# A two-helix minibinder on a bacterial HIT domain protein

Our target was a HIT domain-containing protein from Bacteria, possibly one domain of a longer chain. HIT proteins are a large family of nucleotide-binding enzymes, named for a histidine triad motif.

Target sequence: MENCPFCEPEDDRIIWKDENVYVIRDLYPVSPSHTLIIPFRHFSSIFEATEDELRSFSRALIFRKQQLERSLAADGYNIGVNEGAAAGQTIPHVHIHLIPRFERDVDDPRGGIRGVIPEKRAYPGSYRK

The binder was a 64-residue minibinder.

Starting design: LTKLELLRHELEDSVEVFKWRVEMLEQRVKEDGSLTPEDIKEQLERIIDRFEERLDVIFEEYSQ

Modelled complex:
Amino acid sequence: MENCPFCEPEDDRIIWKDENVYVIRDLYPVSPSHTLIIPFRHFSSIFEATEDELRSFSRALIFRKQQLERSLAADGYNIGVNEGAAAGQTIPHVHIHLIPRFERDVDDPRGGIRGVIPEKRAYPGSYRK
Amino acid sequence: LTKLELLRHELEDSVEVFKWRVEMLEQRVKEDGSLTPEDIKEQLERIIDRFEERLDVIFEEYSQ
């Protein structure tokens, strides 16, 4: 808790908040305006969120997406959580990633989130062209 | 957050994507020796046009 970077956010970084969650930009963005949605309460698994916290996550996602539609006109989004060390969680405080995407920001975006296992990103079989 | 604070955050987002597009063009120029000066100028003009479009959309939202 004391050494957690998400427990005591710098007030000037907060883009939006409600009683349960706050929204900031990732300090190490993978795309323009890569956003984090983070609960004020310190807990490590999104599956431990209360119903109120889940509602707040949804509200924050919708609000931030509306801002980004005006400011970026992004072509798409990836949304995700790294749950557990095997999935790449390094900070044991829940944070939801909202990653704006732009046409041709990678050579081949097909597969999307499947790319967490890079060699399995492409779909096999009859969908090849 | 106040209306002015929200406006500031959206302007910052627009600046961030503008900077990113300039960086992407720079990288493409380094990697693709076949881009002509005319190609580069056209891409820069497009980047500027997109930025101006975002400013218009943002200010329309916050102008009352």

No assay was run: the structures and every effect on binding described here are computed predictions, not measurements.

Let me show you how the starting design sat. Helix 1 of the binder did much of the work. Its acidic residues Glu12, Asp13 and Glu16 formed salt bridges with the target's Arg25, and Asp13 also reached the target's Arg64. Further along, binder Val17 and Trp20 packed against a less polar patch that included target Pro32 and Phe102. Near the start of the chain, binder Leu1 and His9 lay against target Ile15, and Leu6 against target Phe63. Helix 2 contributed Arg54, which hydrogen-bonded to the target's backbone at Glu69 and Arg70, and Glu61, which formed a salt bridge with target Arg70. Binder Glu10, from helix 1, paired with Arg70 as well.

Each variant below was built on the incumbent, meaning the best design up to that point.

## V17L

The first change was on helix 1, at the less polar patch. The V17L variant's engagement with the target likely intensified, and it became the incumbent. Val17 had packed against target Pro32, Leu72 and Phe102, and Leu17 touched the same residues. Leucine is the larger nonpolar side chain, so it may simply have filled that patch better. Elsewhere, binder Glu10 gained packing against target Arg70, while Arg54 lost its hydrogen bond to the backbone of Glu69.

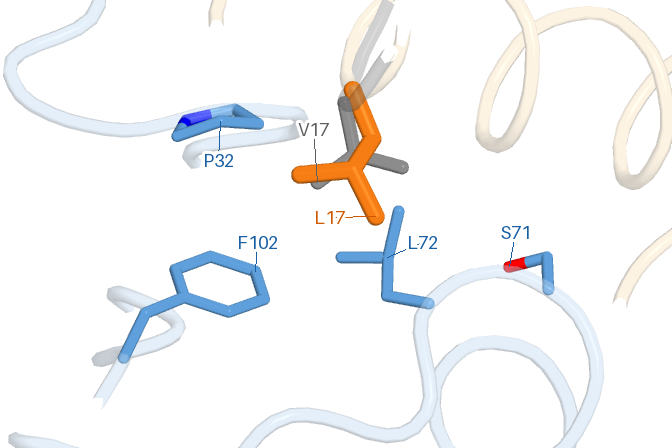
V17L in close-up, with the old side chain in gray, the new one in orange and target residues Pro32, Ser71, Leu72 and Phe102 in blue. Throughout, dashed lines are the polar contacts of just the one model drawn; a bond that most other predictions lack is treated as absent in the text.

## L6R, E10Q, E12M

Next came a set of changes along the first half of helix 1. Together, L6R, E10Q and E12M were a predicted loss for binding, and the incumbent stayed. Leu6 had packed against target Phe63; Arg6 held no steady contact. Gln10 kept its packing against target Gln67 but lost the salt bridge and packing with Arg70. Met12 still lay against Arg25, without Glu12's salt bridge. Removing acidic groups that face arginines probably hurt, though the three changes can't be separated here. A new hydrogen bond from binder His9 to the backbone of target Ile14 did not make up the difference.

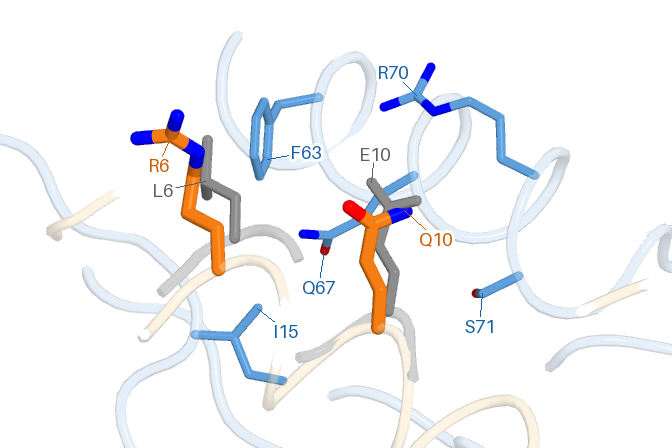
L6R and E10Q in close-up, with target residues Ile15, Phe63, Gln67, Arg70 and Ser71.

## L17R

Back to position 17, now with a long, charged side chain. Predicted affinity for the target after L17R: reduced, so the incumbent held. Arg17 still touched Pro32, Leu72 and Phe102, just as Leu17 had. The likely trouble was a positive charge set among largely nonpolar neighbors. Binder Trp20 also shifted its contacts, losing target Phe102 and Asp105 and picking up Val30 and Ser31. So the same list of contacts at one position need not mean the same predicted binding.

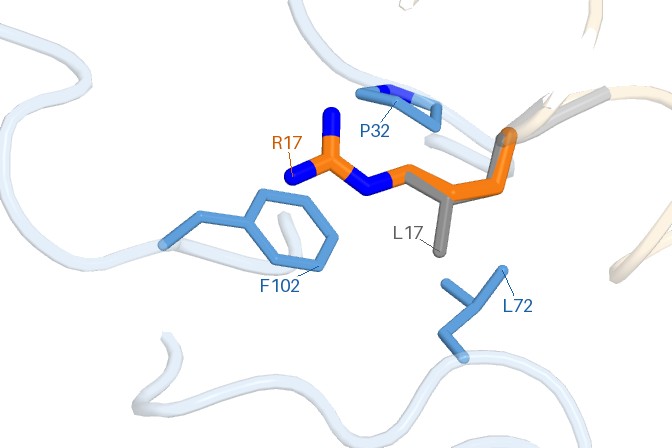
L17R in close-up, with target residues Pro32, Leu72 and Phe102.

## D13E, L17D, W20Y

This variant altered three contact positions on helix 1 at once. Flagging D13E, L17D and W20Y: probably far looser than the incumbent, which stayed in place. In the incumbent, Asp13 bridged to target Arg25 and Arg64, Leu17 filled the less polar patch, and Trp20 packed against Pro32, Phe102 and Asp105. For the variant, the model settled on no trustworthy placement, so there were no new contacts to read. An acidic Asp17 in a nonpolar patch is a plausible contributor, but the blame can't be divided from this variant alone.

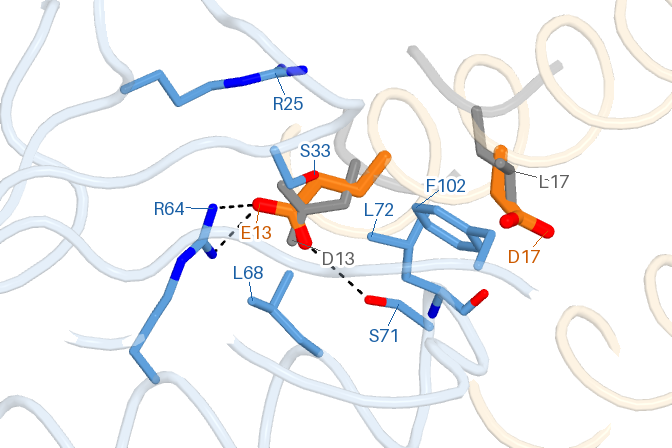
D13E and L17D in close-up, with target residues Arg25, Ser33, Arg64, Leu68, Ser71, Leu72 and Phe102.

## D13N

Here position 13 was changed by itself. The D13N variant's engagement with the target likely faded, and by a large margin; the incumbent remained. Asp13 had formed salt bridges with target Arg25 and Arg64, hydrogen-bonded to Ser33 and Ser71, and packed against Ser71 and Leu72. Asparagine is close to aspartate in size but carries no charge. Losing the negative charge that paired with two arginines is the likeliest reason, although the variant had no dependable modelled pose to confirm it.

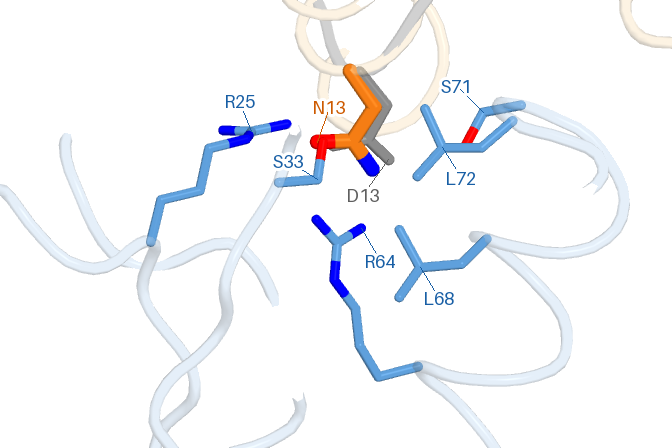
D13N laid onto the earlier design's pose, with target residues Arg25, Ser33, Arg64, Leu68, Ser71 and Leu72.

## D13E, L17V, E61Y

This set kept an acid at 13, returned 17 to valine, and placed a tyrosine on helix 2. The model called D13E, L17V and E61Y together a large loss for binding, and the incumbent stayed. Glu13 kept its salt bridges with target Arg25 and Arg64 and its hydrogen bond to Ser33, but lost its contacts with Ser71 and Leu72. Val17 touched the same residues as Leu17. Tyr61 still packed against Arg70, without Glu61's salt bridge. Around them, Glu12 lost its salt bridge with Arg25, and binder Arg28 came close to the like-charged Arg104 of the target. The longer acid may have fitted less well, but this variant does not isolate it.

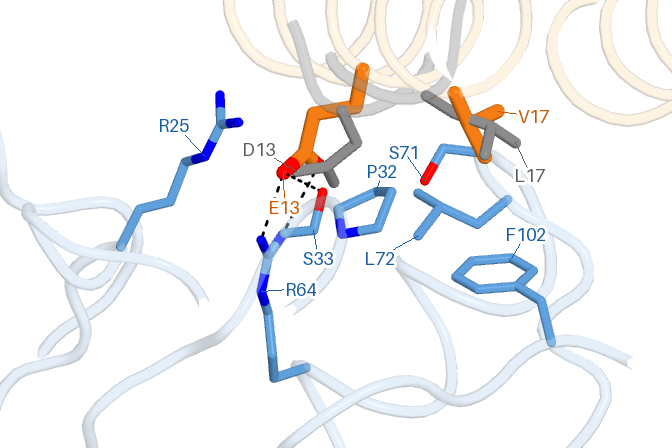
D13E and L17V in close-up, with target residues Arg25, Pro32, Ser33, Arg64, Ser71, Leu72 and Phe102.

## E10D

Position 10 faces target Arg70 from helix 1, and this change shortened its acid. Predicted affinity after E10D: reduced; the incumbent was kept. Asp10 held the salt bridge with Arg70 and gained packing against Ser71, but gave up Glu10's packing against Gln67 and Arg70. On helix 2, Val57 lost its packing against Arg70 and Glu61 lost its salt bridge there, while Tyr62 gained a hydrogen bond to the same arginine. Charge was preserved, so the shorter reach is the probable cost.

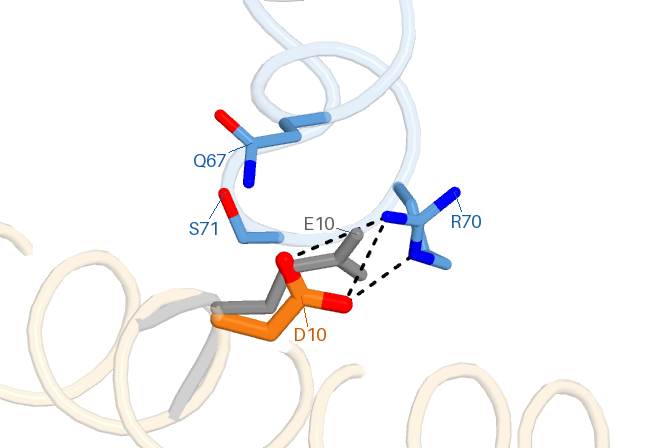
E10D in close-up, with target residues Gln67, Arg70 and Ser71.

## W20K

Trp20 sat on helix 1 against target Pro32, Phe102 and Asp105. With an aspartate so near, you might wonder about a lysine. Flagging W20K: probably much looser than the incumbent, which carried on unchanged. The model gave no reliable pose, so we can't say where Lys20 would go. The inference is that a possible attraction to Asp105 did not replace the broad aromatic surface lost beside Pro32 and Phe102.

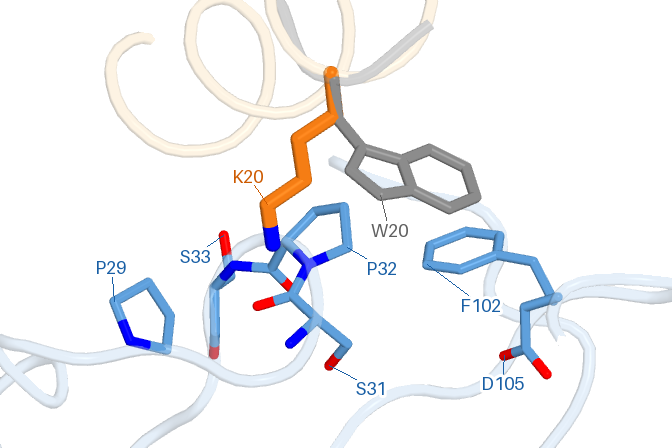
W20K laid onto the earlier design's pose, with target residues Pro29, Ser31, Pro32, Ser33, Phe102 and Asp105.

## E10D, D13E, E16Y

This variant swapped acid lengths at 10 and 13 and replaced the acid at 16 with tyrosine. Its engagement with the target likely faded badly, and the incumbent stayed. Glu16 had formed a salt bridge with target Arg25, packed against Pro32 and hydrogen-bonded to Ser33, including its backbone. Tyrosine removes that negative charge, a likely part of the problem. With three changes and no confidently modelled interface, the shares remain unknown.

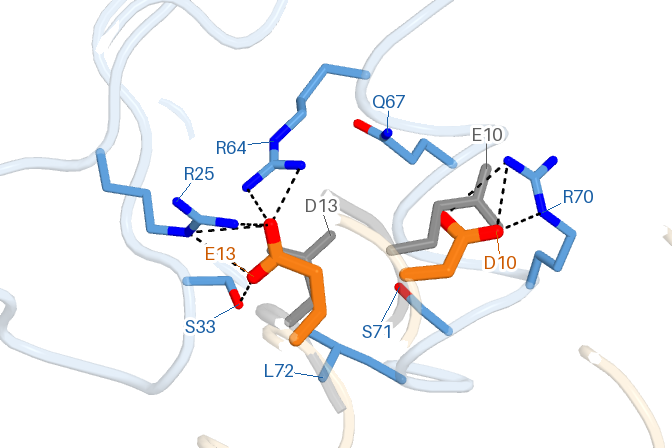
E10D and D13E in close-up, with target residues Arg25, Ser33, Arg64, Gln67, Arg70, Ser71 and Leu72.

## R54Q

Over to helix 2. R54Q was a large loss for binding by the model's reckoning, and the incumbent was retained. Arg54 had hydrogen-bonded to the backbone of target Arg70 and packed against Ser71, Leu72 and Ala73. Gln54 made only light contact with Ser71 and Leu72. Glutamine is polar too, but shorter and uncharged, and probably couldn't cover the same ground. Binder Glu61 also lost its salt bridge with Arg70.

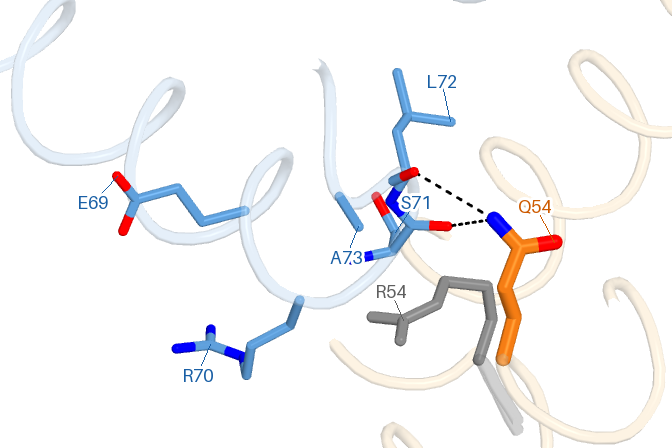
R54Q in close-up, with target residues Glu69, Arg70, Ser71, Leu72 and Ala73.

## E16W

Now position 16 alone, with a large aromatic in place of the acid. Predicted affinity after E16W: greatly reduced, and the incumbent stood. Glu16's links to target Arg25, Pro32 and Ser33 had no readable replacement, because the variant lacked a credible pose. Tryptophan brings bulk and removes the charge facing Arg25; either could explain the drop.

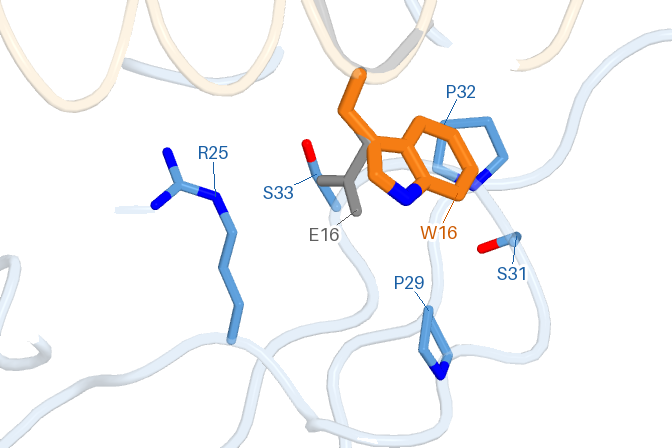
E16W laid onto the earlier design's pose, with target residues Arg25, Pro29, Ser31, Pro32 and Ser33.

## L17Y

Position 17 again, this time with an aromatic. Flagging L17Y: probably looser than the incumbent, which was kept. Tyr17 touched the same Pro32, Leu72 and Phe102 as Leu17. Nearby, though, Asp13 lost its hydrogen bond to and packing against target Ser71, and Glu10 lost its packing against Arg70. Arg54 regained a hydrogen bond to the backbone of Glu69. The bulkier tyrosine may have disturbed its neighbors.

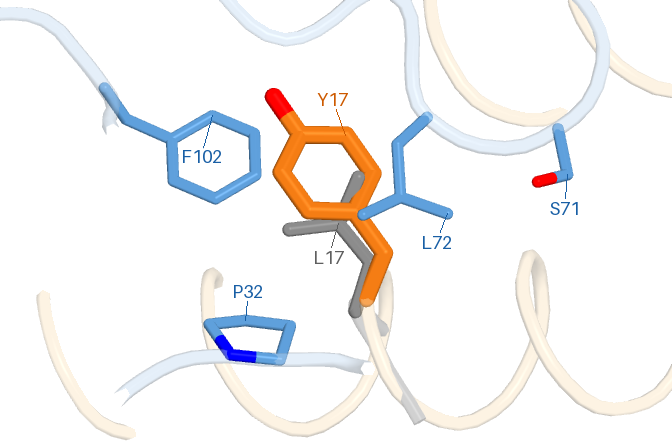
L17Y in close-up, with target residues Pro32, Ser71, Leu72 and Phe102.

## E61Y

This change, on helix 2, traded an acid beside target Arg70 for an aromatic. The E61Y variant's engagement with the target likely intensified, and it became the new incumbent. Glu61 had both packed against Arg70 and formed a salt bridge with it; Tyr61 kept only the packing. Glu10 lost its packing against Arg70 but still supplied a salt bridge. An aromatic ring can stack favorably with arginine, which may be why losing one acid here was tolerable.

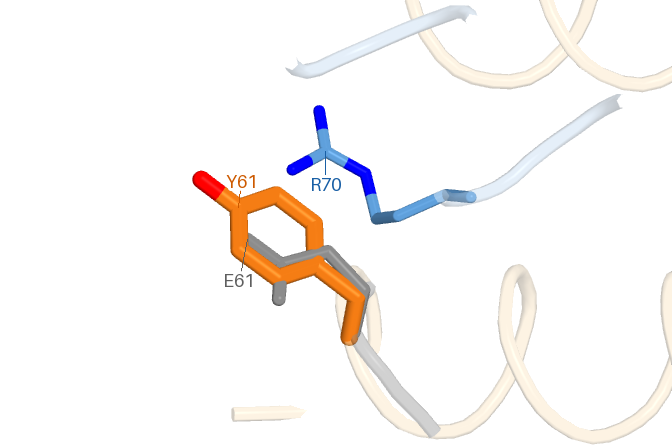
E61Y in close-up, with target residue Arg70.

## D13S

Position 13 again, with a small, neutral side chain. D13S was predicted to be a large loss for binding, and the incumbent stayed. Serine can still hydrogen-bond, but it cannot form the salt bridges Asp13 had made with target Arg25 and Arg64. That missing charge is the likely cause, as with asparagine, and again no dependable pose emerged.

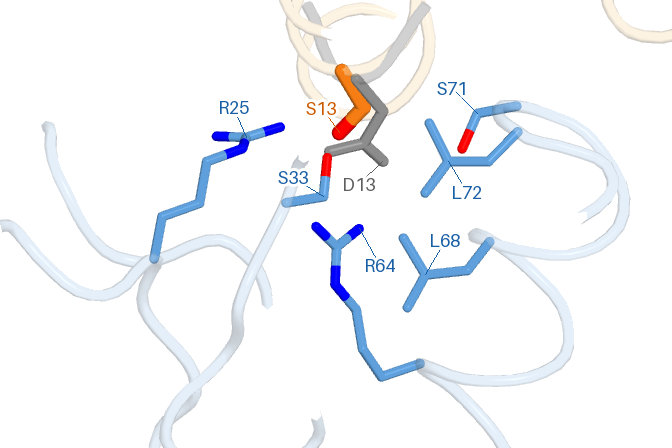
D13S laid onto the earlier design's pose, with target residues Arg25, Ser33, Arg64, Leu68, Ser71 and Leu72.

## H9N

His9 sat on helix 1 against target Ile15, with its own backbone hydrogen-bonded to Arg25. Predicted affinity after H9N: about unchanged, so the incumbent was kept. Asn9 preserved both of those contacts and added a side-chain hydrogen bond to the backbone of Ile15. Glu16 gained a hydrogen bond to Ser33, while Ile58 lost its packing against Arg70. With the main contacts retained, little net effect is unsurprising.

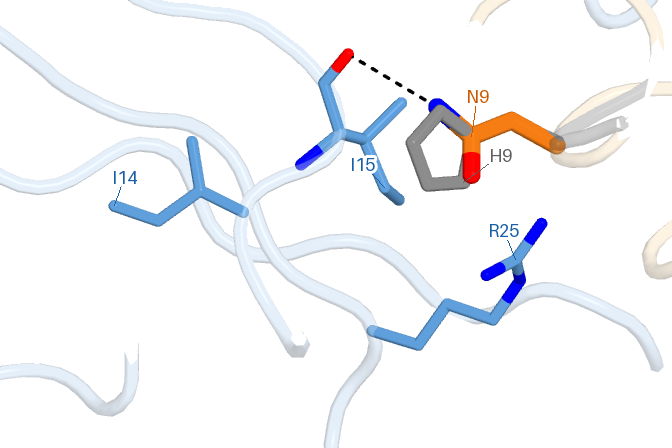
H9N in close-up, with target residues Ile14, Ile15 and Arg25.

## D13T, W20F, Y61M

This variant touched both helices. Flagging D13T, W20F and Y61M: probably far looser than the incumbent, which remained. Thr13 has no charge to offer target Arg25 and Arg64, a likely contributor. Phe20 stayed aromatic but is smaller than tryptophan, and Met61 gave up the aromatic ring beside Arg70. No interface was modelled with confidence, so the individual costs can't be assigned.

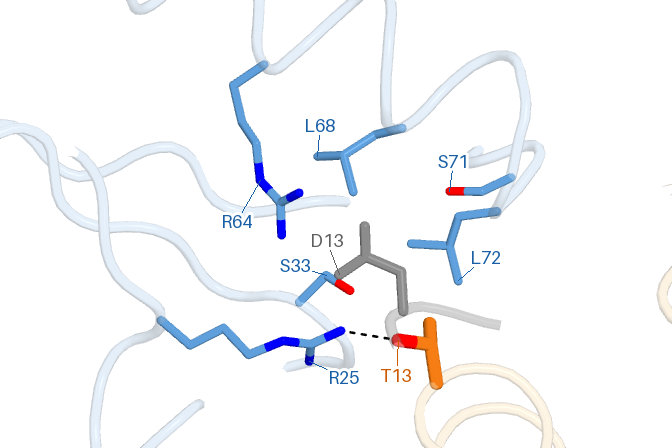
D13T in close-up, with target residues Arg25, Ser33, Arg64, Leu68, Ser71 and Leu72.

## E5D, L6N, H9N

Here H9N returned, joined by two changes near the start of helix 1. This variant's engagement with the target likely intensified, and it took over as the incumbent. Position 5 made no steady contact before or after. Leu6 had packed against target Phe63, whereas Asn6 only grazed Ile15, Phe63 and Gln67. Asn9 kept its packing against Ile15 and its backbone hydrogen bond to Arg25, and binder Leu1 gained packing against Trp16. H9N alone had been about neutral, so the gain seems to need E5D, L6N or the combination. The contacts don't clearly explain it.

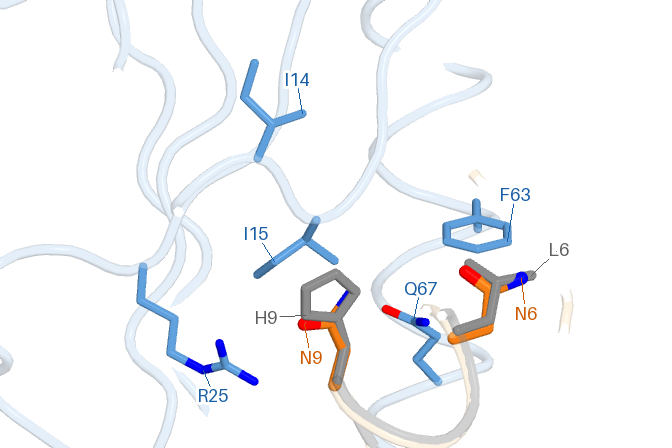
L6N and H9N in close-up, with target residues Ile14, Ile15, Arg25, Phe63 and Gln67.

## The overall best design

That incumbent was the best design overall, carrying E5D, L6N, H9N, V17L and E61Y. The model expected it to bind far better than the starting design.

Best design: LTKLDNLRNELEDSVELFKWRVEMLEQRVKEDGSLTPEDIKEQLERIIDRFEERLDVIFEYYSQ

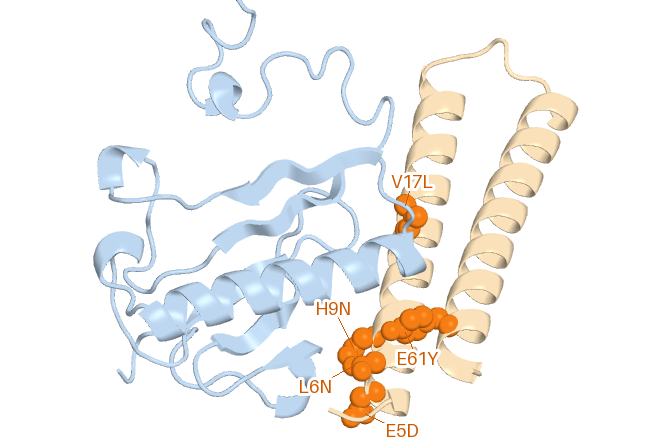
The whole complex, with the target in pale blue, the binder in pale orange and the side chains that differ from the start as orange spheres.

## What this target wants from a binder

The predictions favored acids on helix 1 facing the target's arginines. Position 13 was the strictest: Asn and Ser each failed badly alone, and Thr failed in company. Glu kept the charge but appeared only in poor combinations, so aspartate is favored, with some doubt about how much glutamate itself costs. At 10, glutamate was favored over the shorter aspartate; glutamine did poorly only in a mixed set. At 16, keep glutamate and avoid tryptophan; tyrosine is suspect but was not isolated. Glu12 also faces Arg25, though its replacement was never tested alone.

Beside Pro32, Leu72 and Phe102, the predictions favored a mid-sized nonpolar side chain at 17: leucine over valine, arginine or tyrosine, with aspartate doubtful from a combination. At 20, they favored tryptophan strongly over lysine, while tyrosine and phenylalanine were seen only in poor sets.

On helix 2, they favored arginine at 54, reaching the target's backbone, and tyrosine at 61 against Arg70. The edge near Ile15 and Phe63 looked more forgiving: position 9 accepted histidine or asparagine, and asparagine at 6 belonged to a favorable set, whereas arginine there belonged to a poor one.

The broad lesson is to match charge to the arginines, keep the Pro32 and Phe102 patch nonpolar or aromatic as each position demands, and remember that keeping a contact does not guarantee keeping predicted affinity.